Client: What chemical problem does this site on subunit F of the A-type ATP synthase from Methanococcus aeolicus pose?

Consultant: It is largely nonpolar, spread across helices, strands and loops. Such side chains offer little directional bonding, so a binder must match their shape and shield them from water without stranding its own polar groups.

Client: The target sequence is: MKIAVVGDLDMTMGFRLAGLEDVYEVKNAEDALNTIRELDNRADIGLIITTERLGEEIRDSISNLKKFIVEIPDKNGAIVREHDPVKTLVRKAVGVELK

The starting minibinder, 68 residues long, is: SELRDAVVEFISLLAASSRDPEVKARVSKQRSEFRRFFGEAAGAGSVELEQEFTKKYIREAAELALNQ

Consultant: Every structure and binding outcome here comes from computation, not measurement.

Client: How does the binder fare with F37Y/K55I/K56I?

Consultant: It probably ranks worse than the start. On helix 2, Y37 gains contact with target V90. On helix 3, I55 keeps target F68 and V70, while I56 adds target P85 and L89 to V86. These extra nonpolar contacts do not explain the likely decline.

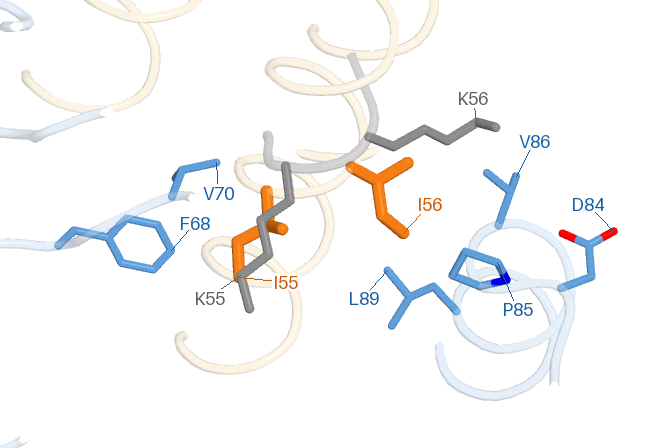
K55I and K56I near target F68, V70, P85, V86 and L89, with old side chains gray, new ones orange and target residues blue. Throughout, dashed lines are the polar contacts of just the one model drawn; the discussion ignores those that don't recur across predictions.

Client: What about E2I/A6F/T54Y?

Consultant: This mutant is predicted to impair binding severely. Originally, A6 on helix 1 rests against target M1 and I3, T54 meets target F68, and E2 grazes target M1. The mutant cannot be placed reliably. Crowding by the new rings is plausible, but no single substitution can be blamed.

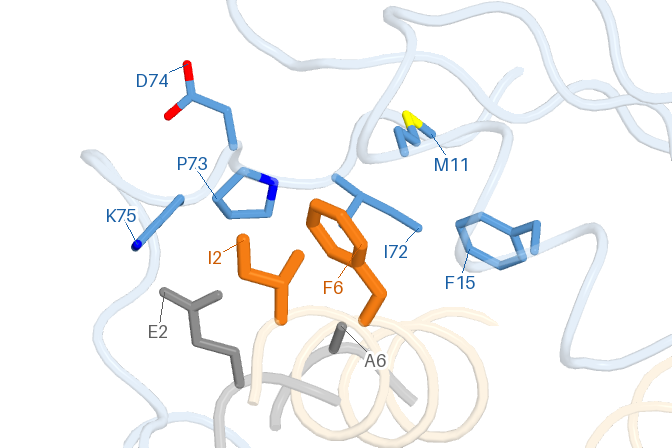
A6F and E2I, with the old binder overlaid on the new pose, near target M11, F15, I72 and P73.

Client: And L49V alone?

Consultant: It ranks far worse. Binder L49 on helix 3 spans target L89 and V90, whereas valine reaches only L89. Binder F10 and L13 also lose contacts around target A18 to L20. I infer that leucine's extra reach helps seat the binder against this target helix.

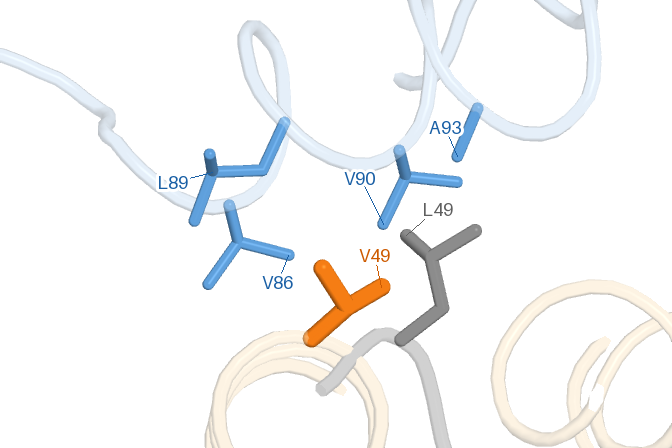
L49V beside target V86, L89, V90 and A93.

Client: What does S17N/F37D/E63Q do?

Consultant: It is predicted to be neutral. On helix 1, N17 keeps serine's contact with target A18 and adds a hydrogen bond to its backbone. Position 37 still has no steady partner, and Q63 lies against target P73 as glutamate does. Contacts lost by binder A6 and L13 may offset the new bond.

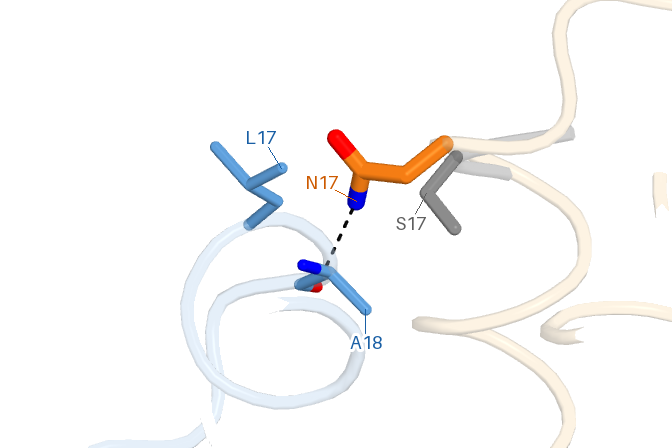
S17N beside target L17 and A18.

Client: What if S17N is the only substitution?

Consultant: Then it is expected to hurt. The bond to target A18 forms again, but binder A6, L13 and K55 lose target I3, A18 and V70, respectively. Although other contacts appear, the rearrangement may cost more than the bond repays.

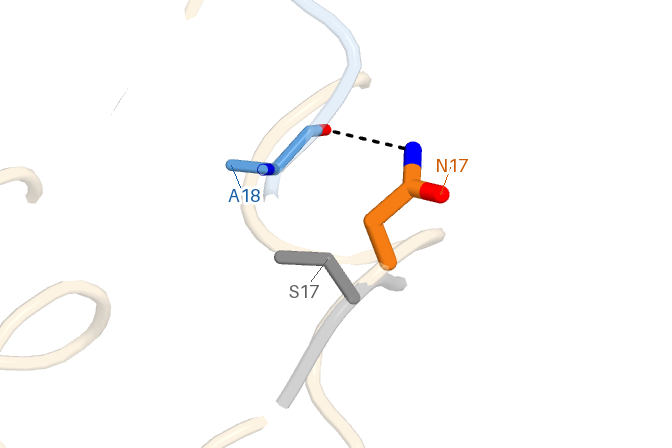
S17N next to target A18.

Client: And within S17N/F37K/Q51K/A61S?

Consultant: The ranking hardly moves, so the start remains the running best. N17 again bonds to target A18, K51 keeps glutamine's contact with target F68, and positions 37 and 61 stay unengaged. Binder L13 withdraws from target A18 through L20, perhaps cancelling any gain.

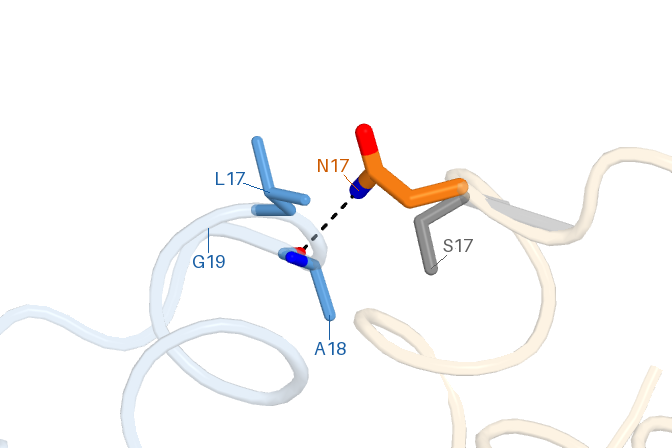
S17N with target L17, A18 and G19.

Client: How does Q51R compare?

Consultant: It is predicted to improve binding and becomes the running best. Both side chains lie against target F68 from helix 3. Arginine's flat, charged end can interact favorably with an aromatic ring, but that is an inference, since no new contact accounts for the gain.

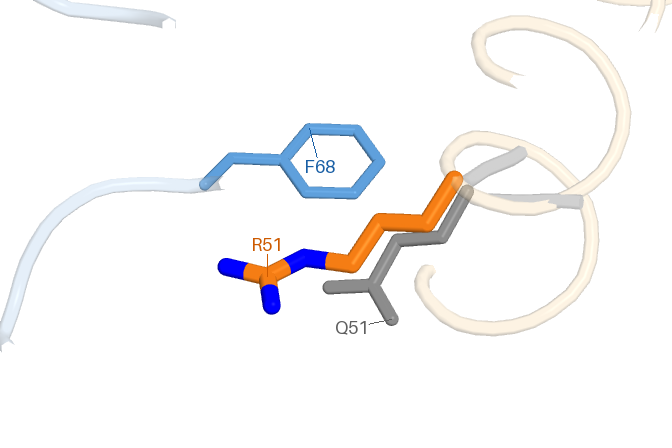
Q51R beside target F68.

Client: With R51 carried forward, what about R59K?

Consultant: That is computed to be neutral. Lysine preserves the salt bridge from helix 3 to target E52 and the packing against target I72 and P73. It also avoids arginine's close approach to the like-charged target R81, without evident benefit. Either cation seems adequate, and R59 stays.

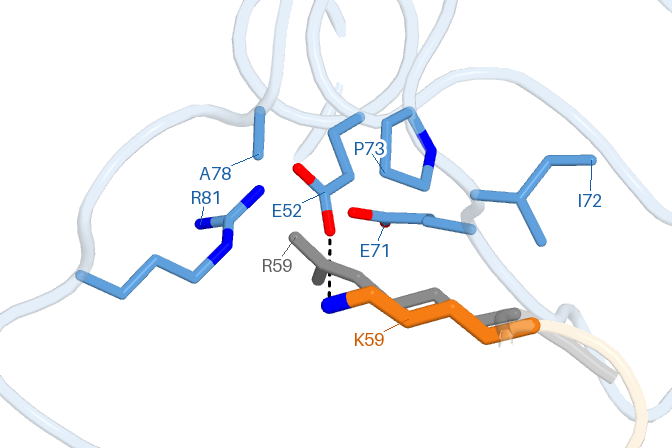
R59K among target E52, I72, P73 and R81.

Client: What happens with A6E/E52I/I58F?

Consultant: It is predicted to be strongly deleterious. In the running best, A6 touches target M1 and I3, I58 nestles against the target's strand residues L47, I49 and V70, and binder E52 only skims target V86. No dependable arrangement emerges for the mutant. A buried charge at 6 or an oversized ring at 58 could be responsible.

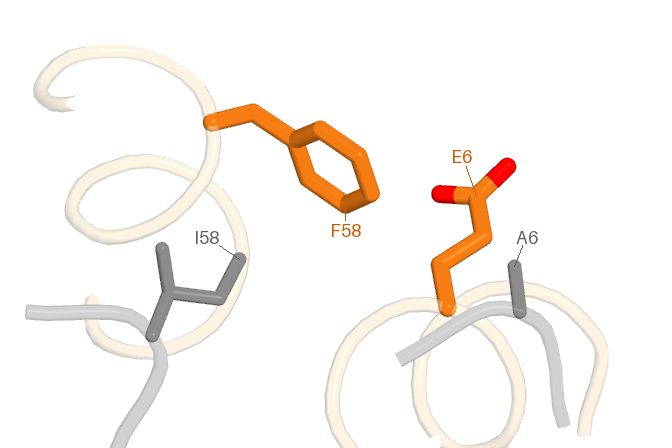
I58F and A6E, with the old binder overlaid on the new pose and no target residue close enough to draw.

Client: And E2L/S17I/R51F/T54N?

Consultant: This one ranks far worse. It replaces R51 and T54, both against target F68, along with S17 by target A18 and E2 at the fringe of target M1. The mutant's placement is too uncertain to show which change matters.

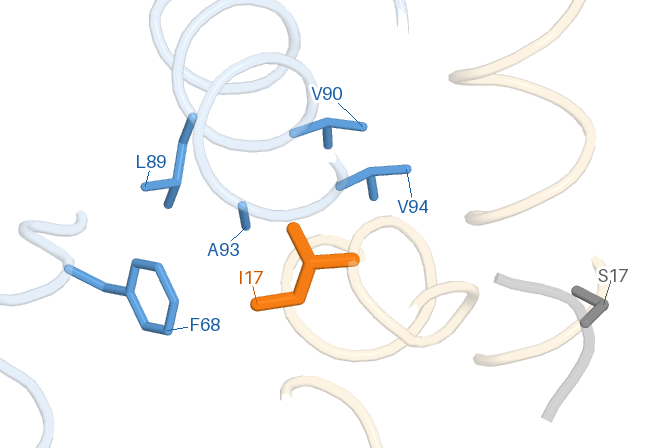
S17I, with the old binder overlaid on the new pose, near target F68, L89, V90, A93 and V94.

Client: What is the prediction for S17N/F53T/A65Y?

Consultant: It is computed to be favorable, and all three join the running best. A65 on helix 3 has no steady partner, but Y65 covers target G14 and A18 and hydrogen-bonds to their backbone. N17 also bonds to target A18, while T53 gives up phenylalanine's contact with target V90. The binder shifts, bringing its A62 onto target F15 and its L66 onto target M11. Tyrosine is an attractive explanation, since small target residues leave room for a ring, but its effect is not isolated.

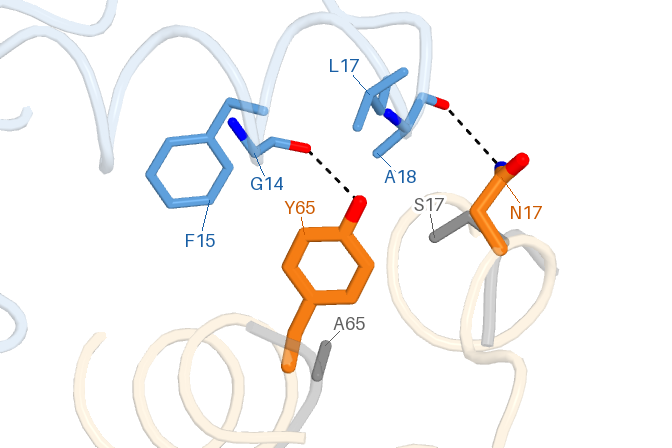
A65Y and S17N beside target G14, F15, L17 and A18.

Client: From there, how does A6F/L14Y/Y65V do?

Consultant: It is expected to hurt greatly. F6 trades target I3 for G46, and Y14 on helix 1 loses leucine's contact with target F15. V65 touches target F15 and A18 but cannot make tyrosine's hydrogen bonds. Any of these losses could contribute.

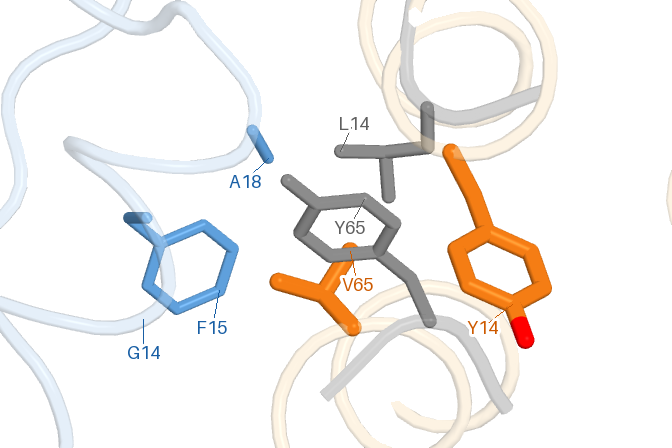
Y65V and L14Y, with the old binder overlaid on the new pose, near target G14, F15 and A18.

Client: What about G43A/K56R/A62S/E63Q?

Consultant: It ranks slightly better, so all four carry forward. Positions 43 and 56 have no steady target contact before or after, while S62 and Q63 keep their predecessors' partners, target F15 and P73. Binder L3 gains target F68, but the contacts offer no clear cause for the small gain.

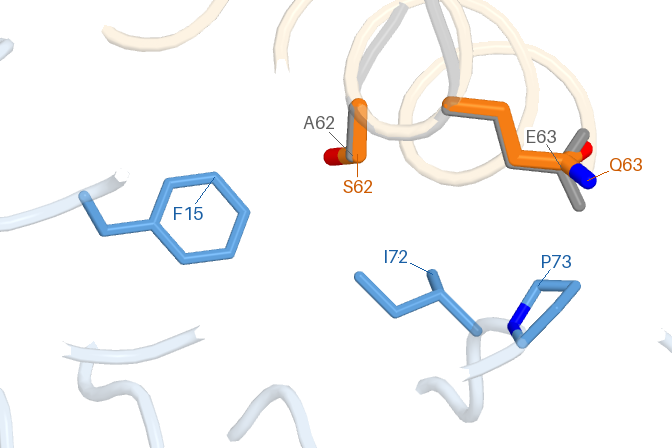
A62S and E63Q, with the old binder overlaid on the new pose, near target F15, I72 and P73.

Client: And E2I/V7I/E52L?

Consultant: Predicted binding is essentially unchanged. I2 still touches target M1 but loses glutamate's hydrogen bond to its backbone. Position 7 only brushes target I3 either way, and binder L52 picks up target V94. Meanwhile binder A6 loses target M1 and I3, so gains and losses may balance.

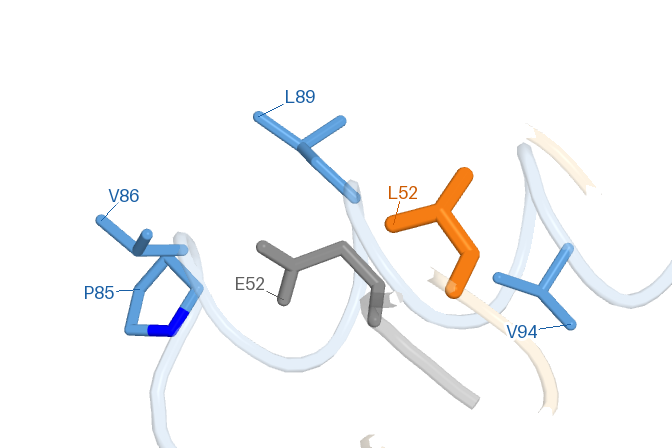
Binder E52L near target P85, V86, L89 and V94.

Client: How does E2V/F10V/E40V rank?

Consultant: It ranks worse. F10 on helix 1 reaches target I3, F15, L20 and I49, while valine retains only I3 and L20. V2 loses the bond to target M1, and V40 newly meets target V90 and L98. An underfilled hydrophobic pocket at position 10 is a reasonable suspect, though the substitutions come together.

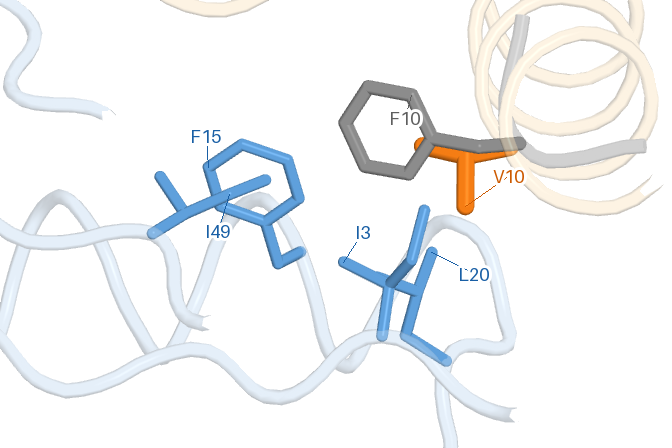
F10V among target I3, F15, L20 and I49.

Client: What follows from E2D/L13K/R51K/Y65F?

Consultant: The mutant is predicted to be neutral. D2, K13 and K51 keep target M1, L20 and F68, respectively, and F65 still covers target G14 and A18. Hydrogen bonds from positions 2 and 65 disappear, and the binder shifts, with helix 2 gaining contacts. The ring at 65 may matter more than its hydroxyl.

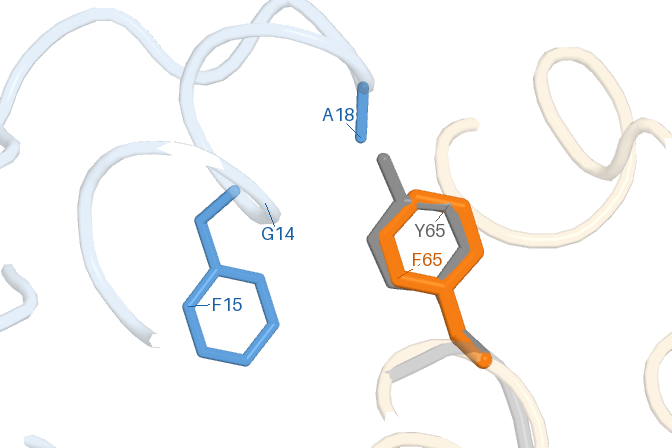
Y65F, with the old binder overlaid on the new pose, beside target G14, F15 and A18.

Client: And E22T/K29R/E40L/R56K?

Consultant: It ranks level with the running best. None of these positions holds the target steadily beforehand. Afterwards, R29 and K56 merely graze target V86 and L89. A salt bridge appears between binder R26 and target D84 without net benefit, perhaps because water competes for those charges.

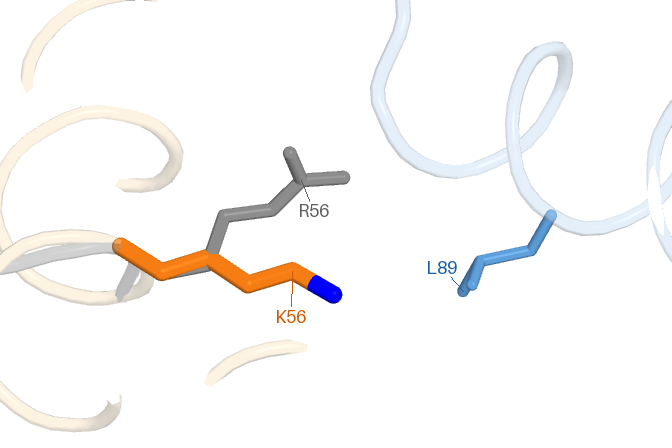
R56K, with the old binder overlaid on the new pose, near target L89.

Client: What about E2D/K29E/R51K/Y65F?

Consultant: It is expected neither to help nor to hurt. D2 loses its bond to target M1 and nearly all contact, position 29 stays unengaged, and K51 keeps target F68. F65 covers target G14 and A18 without hydrogen bonds, this time with no gains elsewhere, which strengthens the case for the ring.

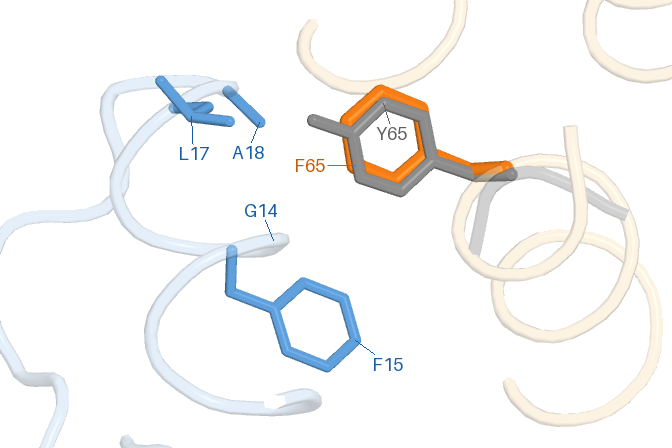
Y65F beside target G14, F15, L17 and A18.

Client: How does E52A/T53I/R56L fare?

Consultant: It is computed to be unfavorable. These helix 3 positions previously make little or no contact. Now A52 meets target L89, I53 meets target V90, and L56 reaches target K87, V90 and L98. The added packing leaves the decline unexplained.

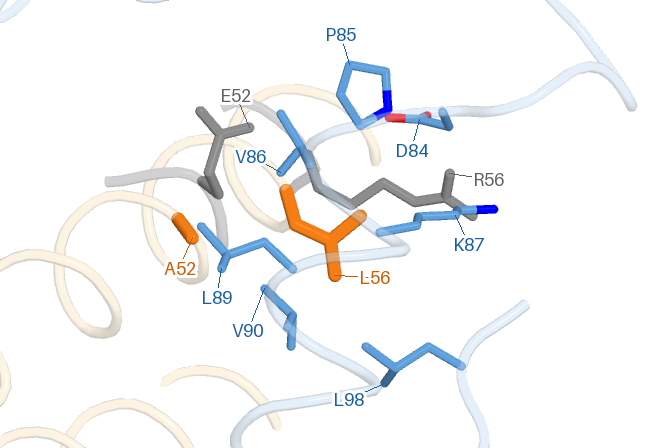
R56L and E52A near target V86, K87, L89, V90 and L98.

Client: Which design is best overall?

Consultant: The one carrying S17N/G43A/Q51R/F53T/K56R/A62S/E63Q/A65Y. It ranks far better than the start, and its interface is predicted with confidence.

Its sequence is: SELRDAVVEFISLLAANSRDPEVKARVSKQRSEFRRFFGEAAAAGSVELERETTKRYIREASQLYLNQ

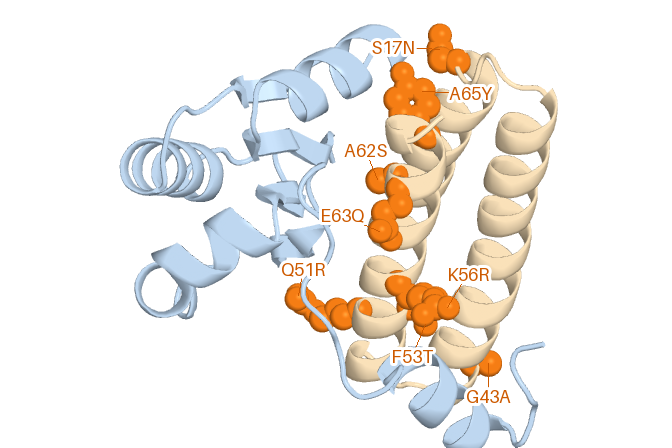
The whole final complex, with the target pale blue, the binder pale orange and side chains that differ from the start as orange spheres.

Client: So what does this target want from a binder?

Consultant: The predictions favor a fitted nonpolar face on helices 1 and 3. That means a small A6 by target M1 and I3, a large F10 and an aliphatic L14 by target F15, I58 against the strands, and L49 reaching target L89 and V90. Of these, only L49 is tested alone.

Around that face, they favor arginine at 51 against target F68, with lysine tolerated in combinations, a positive charge at 59 for target E52, and an aromatic ring at 65 over target G14 and A18. Binder N17 belongs to the best design but is unfavorable alone.

They argue against shortening L49 and, less directly, against shrinking F10 or Y65 or putting bulk or charge at position 6. Extra hydrophobic residues at binder positions 52, 53 and 56 bring no predicted benefit in the combinations tried, even where they touch more of the target.